The starting design is a nanobody of 118 residues, and its target is a D-Ala-D-Ala carboxypeptidase family metallohydrolase from Pseudomonadota. Every structure here, and every conclusion about binding, comes from computational prediction rather than measurement.

Target sequence: MSERISPHFRRGEFACSCGCGFDTVDHGTLEILEATREHFGVPVTVTSGCRCPEYNARIGGAAHSQHKVSRAADIQVKGVDPDEVHDWIDANFPFVSLGRYDTFTHVDTRSDGPARWDG

Starting nanobody: QVQLQESGGGLVQAGGSLRLSCAASGTIYSDDAMGWYRQAPGKEREFVATIKSDGTTKYADSVKGRFTISRDNAKNTVYLQMNSLKPEDTAVYYCAVAEYRGGFRLYWGQGTQVTVSS

Residues are numbered sequentially along each chain, not by an antibody scheme. The nanobody sits over target Phe95, contacting it with Ala33 in CDR1, Thr50 in CDR2, framework Tyr37, and Ala98, Tyr100, Phe104 and Leu106 in CDR3. Framework Glu44 hydrogen-bonds to target His39, Phe47 rests on target Asn92 and Pro94, and Lys58 in CDR2 forms a salt bridge with target Asp90.

Each mutant is built from, and compared with, the incumbent, meaning the best design so far. Residues belong to the nanobody unless marked as the target's.

## Mutant 1

Q: Ala33 rests against target Phe95, while Gly103 in CDR3 grazes target Asp26 and Arg71. What does Ala33→Pro + Gly103→Asp do?

A: The predicted effect is negative, and the starting design remains the incumbent. The mutant cannot be placed reliably, so its contacts are unknown. Proline may strain CDR1, or the new aspartate may repel target Asp26.

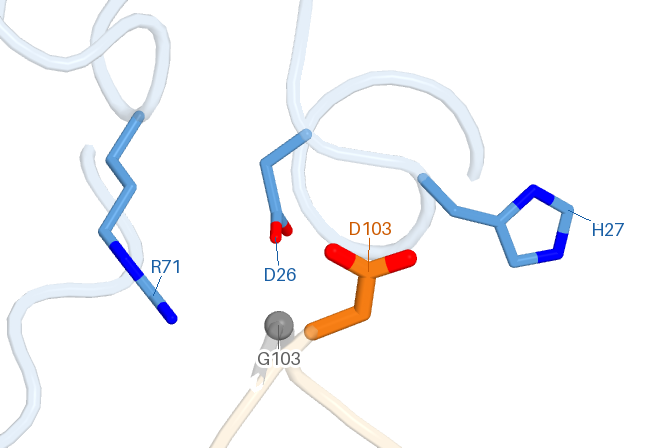
Gly103→Asp near target Asp26, His27 and Arg71, with the old side chain in gray, the new one in orange and target residues in blue. Here and below, any dashes link polar atoms that lie close in one sampled model; the text counts only contacts that most of the models share.

## Mutant 2

Q: Lys52 in CDR2 hydrogen-bonds to the backbone of target Gly113. How does Lys52→Met fare?

A: The predicted effect is strongly positive, and this becomes the incumbent. Met52 packs against target Phe95, while the Gly113 bond and the Lys58 salt bridge both disappear. With only a small alanine at 33, nonpolar cover for the target's ring is probably worth more than those polar links.

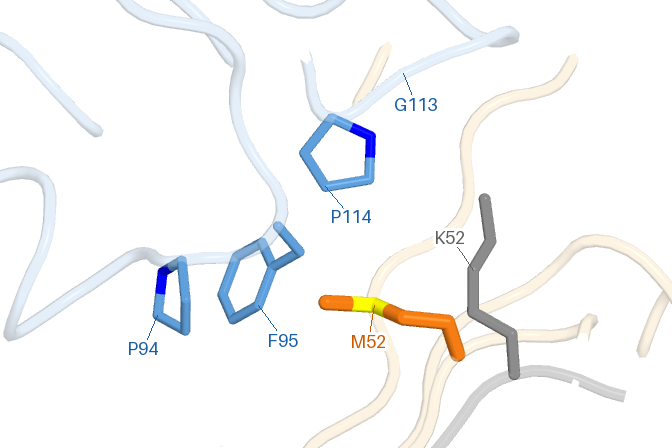
Lys52→Met with target Pro94, Phe95, Gly113 and Pro114.

## Mutant 3

Q: Tyr100 lies against target Ser111, hydrogen-bonds to the backbone of target Phe95, and binds target Arg71 through its own backbone. Gly102 skims that arginine. What follows from Tyr100→Gln + Gly102→Glu?

A: A large negative effect is predicted, so the incumbent stays. Gln100 keeps the contacts with target Arg71 and Ser111 but loses the bond to Phe95, and Glu102 forms no salt bridge. Losing the aromatic ring is a plausible cause, though the edits are not separated.

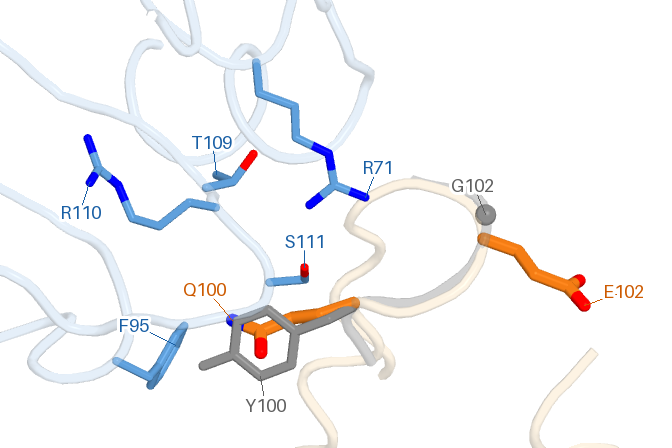
Tyr100→Gln + Gly102→Glu with target Arg71, Phe95 and Ser111.

## Mutant 4

Q: Met52 and Leu106 both press on target Phe95. What happens with Met52→Phe + Leu106→Trp?

A: The predicted effect is strongly negative, and neither edit is kept. No dependable pose emerges. Two bulky, rigid rings may crowd a space that suits aliphatic chains, although either could be responsible alone.

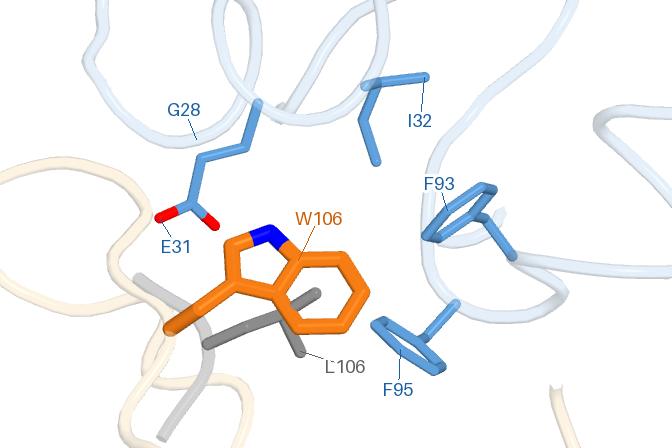
Leu106→Trp with target Glu31, Ile32, Phe93 and Phe95.

## Mutant 5

Q: Ala33 now only brushes target Phe95. Phe104 packs against target Gly28, Phe95, Val96 and Thr109, and its backbone hydrogen-bonds to target Asp26 and Gly28. What is the result of Ala33→Tyr + Phe104→Gln?

A: The incumbent holds, as the predicted effect is strongly negative. The binding pose becomes uncertain. Putting a polar amide into the largely nonpolar site of Phe104 is the likelier problem, and this pair says little about tyrosine at 33.

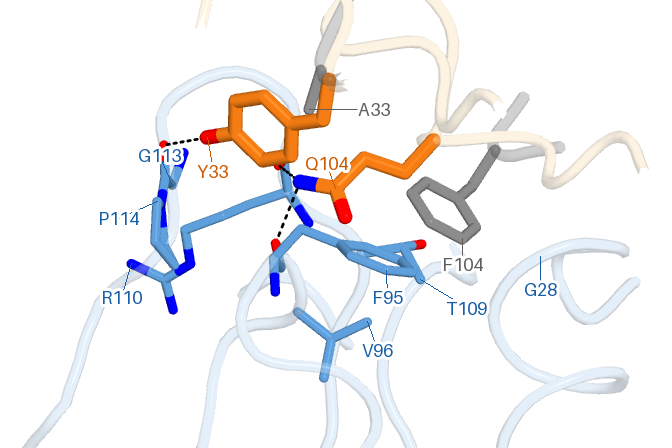
Phe104→Gln + Ala33→Tyr with target Gly28, Phe95, Val96, Thr109 and Pro114.

## Mutant 6

Q: Gly102 and Gly103 lightly touch target Arg71, and Gly103 also Asp26, just ahead of the closely packed Phe104. How does Gly102→Phe + Gly103→Ile + Phe104→Asp compare?

A: Its predicted effect is strongly negative, and it is set aside. There is no trustworthy pose to inspect. Burying a charge in place of Phe104 would be costly, and replacing both glycines may also restrict the loop.

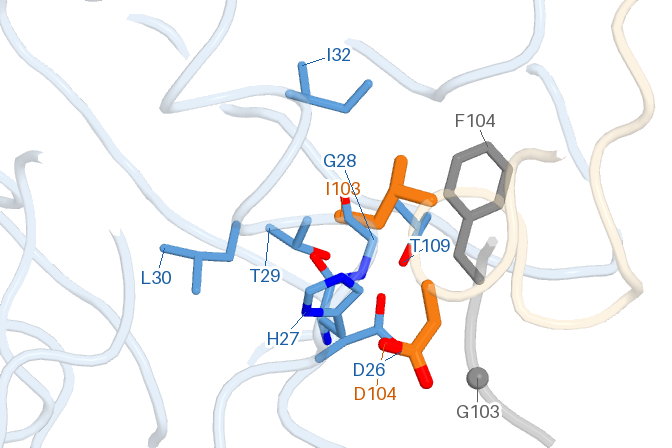
Phe104→Asp + Gly103→Ile, laid onto the incumbent's pose, with target Asp26, Gly28, Ile32 and Thr109.

## Mutant 7

Q: Met52 leans on target Phe95, and Gly103 just reaches target Asp26 and Arg71. What comes of Met52→Ile + Gly103→Tyr?

A: The effect is predicted to be negative, leaving the incumbent in place. Ile52 meets target Pro114 instead of Phe95, and Tyr103 adds no firm contact. Gly102 gains a backbone hydrogen bond to target Arg71, but Phe104 loses both of its own. The shorter isoleucine may fall short of the ring, and tyrosine may shift the loop.

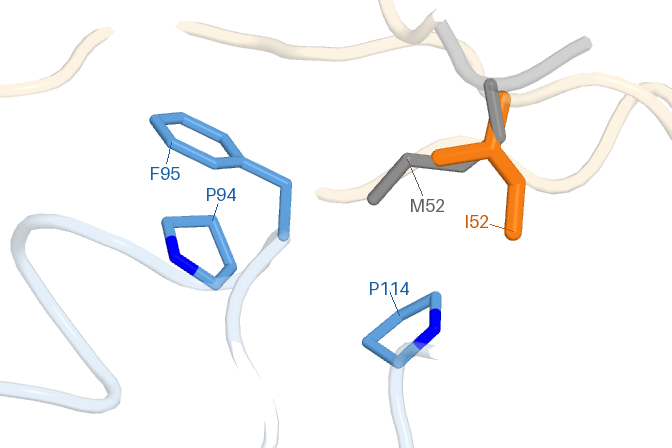
Met52→Ile with target Pro94, Phe95 and Pro114.

## Mutant 8

Q: Gly102 has only a glancing contact with target Arg71, while Phe104 nestles among target Gly28, Phe95, Val96 and Thr109. What does Gly102→Gln + Phe104→Ala bring?

A: It brings a large negative predicted effect, and the incumbent is unchanged. The mutant has no convincing pose. Alanine probably leaves the ring's space empty, although glutamine at 102 may contribute.

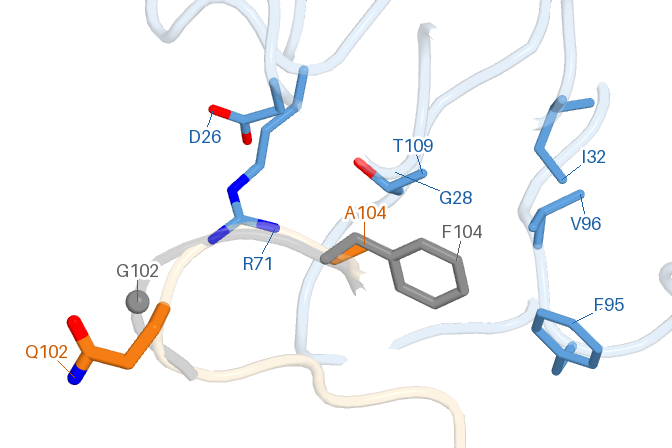
Phe104→Ala + Gly102→Gln with target Gly28, Arg71, Phe95, Val96 and Thr109.

## Mutant 9

Q: Thr50 grazes target Pro94 and Phe95. Tyr100 contacts target Arg71, Ser111 and the Phe95 backbone, and Arg101 has no lasting partner. What about Thr50→Val + Tyr100→Phe + Arg101→Leu?

A: The predicted effect is positive, and all three edits enter the incumbent. Phe100 trades the hydrogen bond to target Phe95 for packing against it, keeping its other contacts. Val50 still touches only lightly, and Leu101 skims target Arg71. Phe104 gains target Ile32, while Tyr37 loses target Phe95. A less polar surface may fit better here, but no one edit can take the credit.

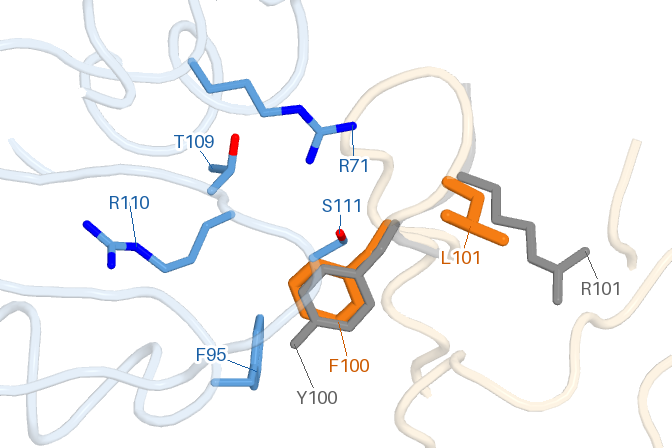
Tyr100→Phe + Arg101→Leu with target Arg71, Phe95, Thr109 and Ser111.

## Mutant 10

Q: Phe100 packs against target Phe95 and Ser111 and binds target Arg71 through its backbone, while Leu101 brushes that arginine. Which way does Phe100→Asn + Leu101→Arg go?

A: The predicted effect is negative, so both edits are dropped. Asn100 hydrogen-bonds to target Arg71 and to the backbones of target Thr109 and Arg110, but leaves Phe95. Arg101 finds no steady partner, and Phe104 loses target Ile32. The added hydrogen bonds apparently fail to repay the lost packing.

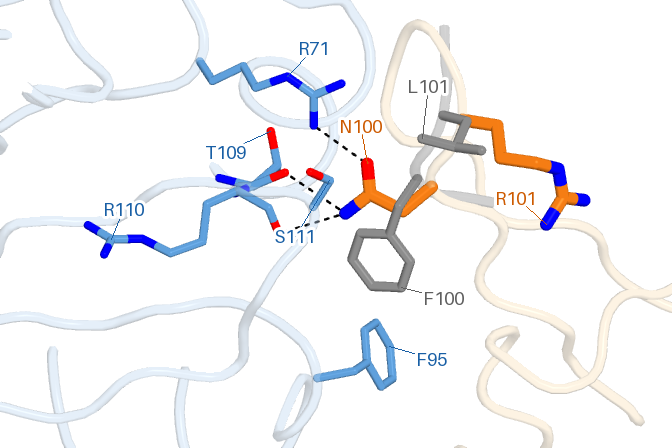
Phe100→Asn + Leu101→Arg with target Arg71, Phe95, Thr109 and Arg110.

## Mutant 11

Q: Glu99 in CDR3 makes no persistent contact with the target. What does Glu99→Thr do?

A: The predicted effect is essentially neutral, and the incumbent stays. Thr99 does not engage the target either, which probably explains why the swap matters so little.

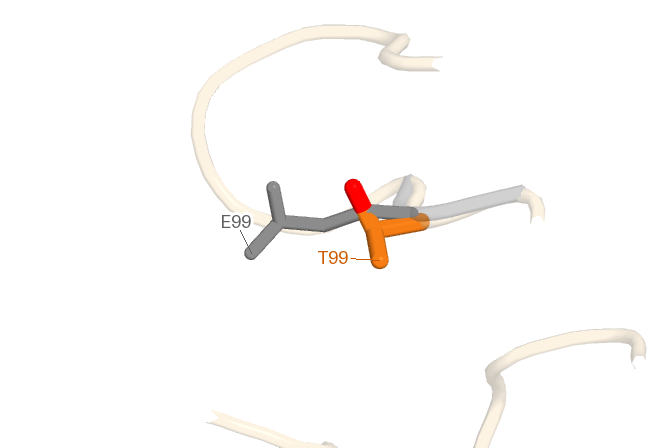
Glu99→Thr, with no target residue close enough to be drawn.

## Mutant 12

Q: Glu99 is clear of the target, and Gly102 only skims target Arg71. How does Glu99→Thr + Gly102→Asp perform?

A: A positive effect is predicted, and both edits are carried forward. Thr99 still has no partner and Asp102 hardly meets target Arg71, but Arg105 gains a salt bridge to target Asp26. Since Glu99→Thr alone is neutral, the gain points to Asp102, at least alongside Thr99. It may act indirectly, by settling the loop so that Arg105 can reach.

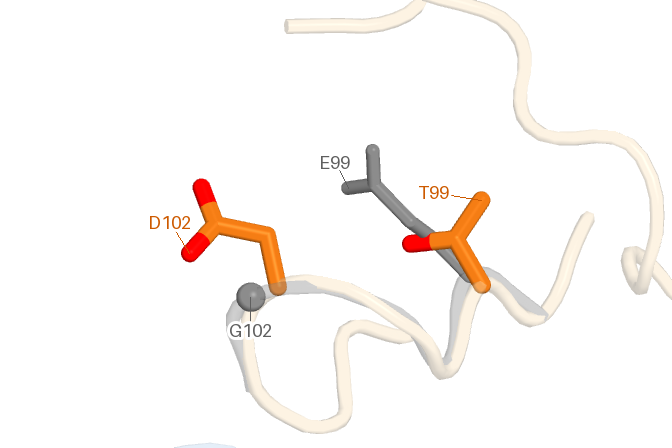
Gly102→Asp + Glu99→Thr, with no target residue close enough to be drawn.

## Mutant 13

Q: Val50 now packs against target Phe95, Leu106 against target Phe93 and Phe95, and Gly103 grazes target Asp26 and Arg71. What follows from Val50→Phe + Gly103→Glu + Leu106→Met?

A: The predicted effect is strongly negative, and none of the three is retained. Phe50 adds target Pro94, but Met52 loses target Phe95 and Met106 loses target Phe93. Glu103 lies close to the like-charged target Asp26, and the Arg105 salt bridge is gone. Repulsion and disturbed packing may both contribute.

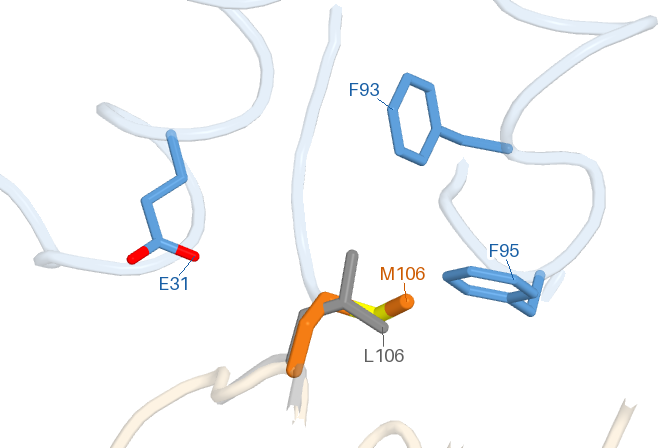
Leu106→Met with target Glu31, Phe93 and Phe95.

## Mutant 14

Q: Ala33 scarcely touches target Phe95, while Met52 packs against it. What is the outcome of Ala33→Tyr + Met52→Lys?

A: The predicted effect is positive, making this the incumbent. Tyr33 packs against target Phe95, the restored Lys52 has no steady contact, and Phe100 extends to target Thr109 and Arg110. Tyrosine seems to take over methionine's job of covering the ring, which would explain why lysine is now acceptable.

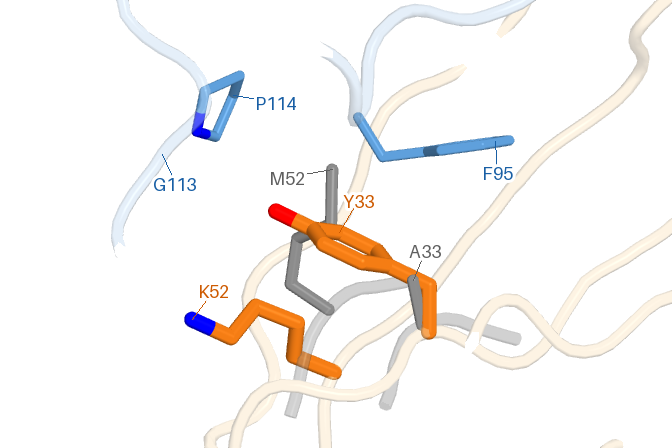
Ala33→Tyr + Met52→Lys with target Phe95, Gly113 and Pro114.

## Mutant 15

Q: Phe100 lies against target Phe95, Thr109, Arg110 and Ser111, and its backbone binds target Arg71. What does Phe100→Arg do?

A: This single edit has a large negative predicted effect and is rejected. Arg100 keeps only target Ser111, and Phe104 loses both backbone hydrogen bonds and its contact with target Ile32. The ring at 100 probably braces the loop, and a positive charge is likely unwelcome near target Arg71 and Arg110.

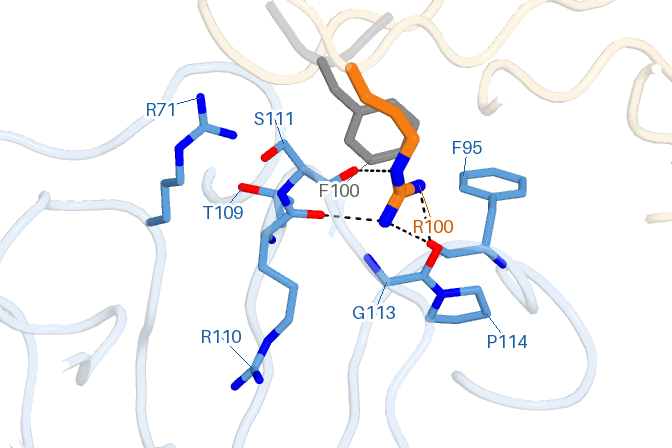
Phe100→Arg with target Arg71, Phe95, Thr109, Arg110 and Ser111.

## Mutant 16

Q: Tyr33 rests on target Phe95, and Leu106 on target Phe93 and Phe95. How does Tyr33→Phe + Leu106→Phe compare?

A: The incumbent stands, since the predicted effect is negative. Both new rings contact target Phe95, but position 106 loses target Phe93. Leucine's branched shape may fit the two target rings better, though the missing hydroxyl at 33 could also matter.

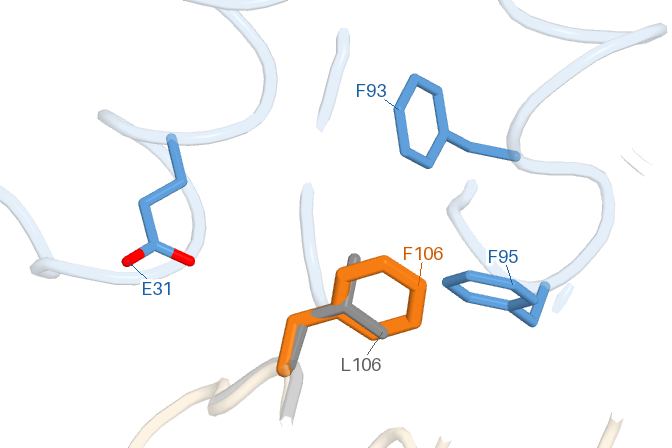
Leu106→Phe with target Glu31, Phe93 and Phe95.

## Mutant 17

Q: Phe104 sits among target Gly28, Ile32, Phe95, Val96 and Thr109, with backbone hydrogen bonds to target Asp26 and Gly28. What happens with Phe104→Tyr?

A: The predicted effect is strongly negative, so phenylalanine stays. Tyr104 keeps the backbone bonds but loses target Val96, while Phe100 loses target Arg110 and Leu106 loses target Phe93. The pocket appears too snug and nonpolar for even one added hydroxyl.

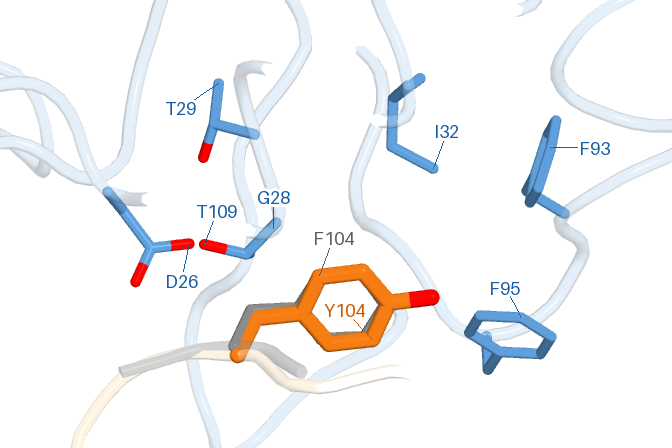
Phe104→Tyr with target Gly28, Ile32, Phe93, Phe95 and Thr109.

## Mutant 18

Q: Leu101 brushes target Arg71, and Phe104 fills the pocket lined by target Ile32, Phe95 and Val96. What comes of Leu101→Thr + Phe104→Gln?

A: A strongly negative effect is predicted, and the incumbent remains. Gln104 keeps its backbone bonds and touches target Gly28 and Thr109, but loses all three of those hydrophobic partners. Thr101 has no steady contact, and Leu106 loses target Phe93. The edits are not separated, but backbone bonds seem unable to compensate for a poorly filled pocket.

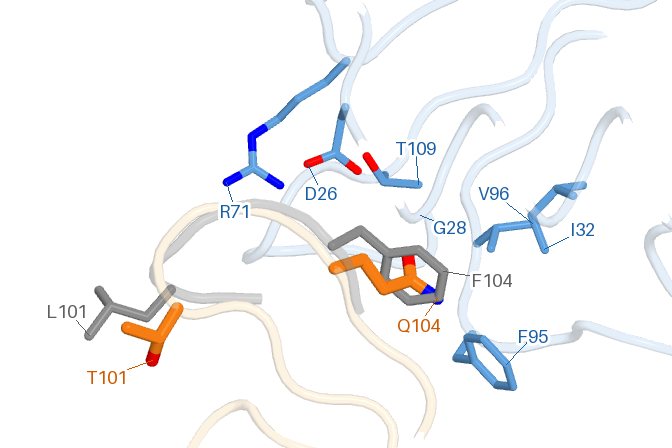
Phe104→Gln + Leu101→Thr with target Gly28, Ile32, Arg71, Phe95 and Val96.

## Mutant 19

Q: Tyr33 packs against target Phe95, and Leu101 lightly touches target Arg71. What is the result of Tyr33→Ala + Leu101→Arg?

A: The predicted effect is strongly negative, and the edits are discarded. Ala33 has no steady contact, and Arg101 only grazes target Arg71. Val50 loses target Phe95, and Phe100 loses target Thr109 and Arg110. Several starting contacts return: Tyr37 with target Phe95, Lys52 with target Gly113, and Lys58 with target Asp90. They apparently cannot replace the cover that Tyr33 or Met52 gives the target's ring, though Arg101 may share the blame.

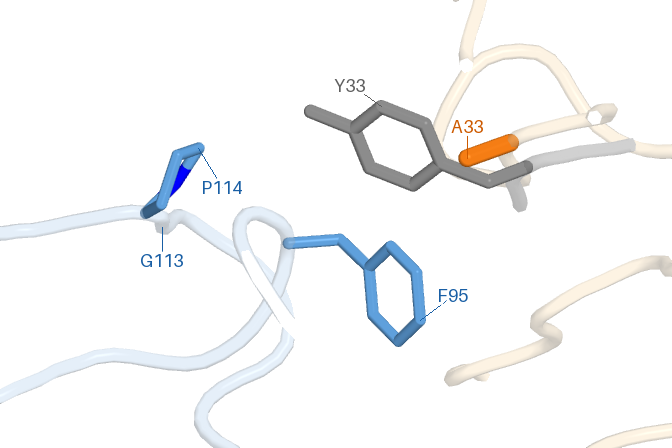
Tyr33→Ala with target Phe95, Gly113 and Pro114.

## What the target wants

The best design is mutant 14, which is predicted to bind far better than the start, with a confidently modelled interface. Its net edits are Ala33→Tyr + Thr50→Val + Glu99→Thr + Tyr100→Phe + Arg101→Leu + Gly102→Asp.

Final sequence: QVQLQESGGGLVQAGGSLRLSCAASGTIYSDDYMGWYRQAPGKEREFVAVIKSDGTTKYADSVKGRFTISRDNAKNTVYLQMNSLKPEDTAVYYCAVATFLDGFRLYWGQGTQVTVSS

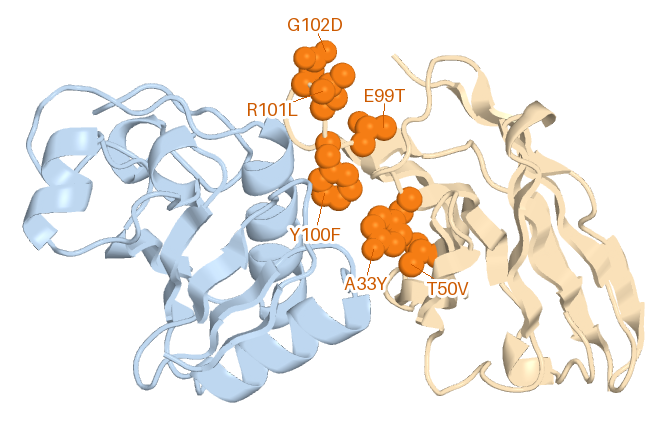
The whole final complex, with the target in pale blue, the nanobody in pale orange and side chains that differ from the start as orange spheres.

Above all, the predictions favor a close, nonpolar fit around target Phe95, supplied by Tyr33, Val50, Ala98, Phe100, Phe104 and Leu106. Position 104 calls for phenylalanine: every mutant replacing it fares far worse, even with tyrosine alone. Position 100 favors an aromatic ring spanning target Phe95 and Thr109 to Ser111. Target Phe95 also needs cover from either tyrosine at 33 or methionine at 52. Leucine looks best at 106, where it reaches target Phe93 too, although its alternatives appear only alongside other edits.

Around this core, the favored design keeps the backbone hydrogen bonds from Phe104 to target Asp26 and Gly28 and from Phe100 to target Arg71. It also has the Arg105 salt bridge to target Asp26, apparently helped by Asp102. Framework Tyr37, Glu44 and Phe47, with Lys58, maintain contact with target His39, Asn92 and Pro94.

The predictions argue against polar, charged or small side chains at 104, and against polar or charged replacements for the ring at 100. More tentatively, they discourage extra bulk at 50 and 106 and replacing Gly103, especially with an acid beside target Asp26. Across these mutants, added hydrogen bonds and salt bridges do not make up for lost packing around target Phe95.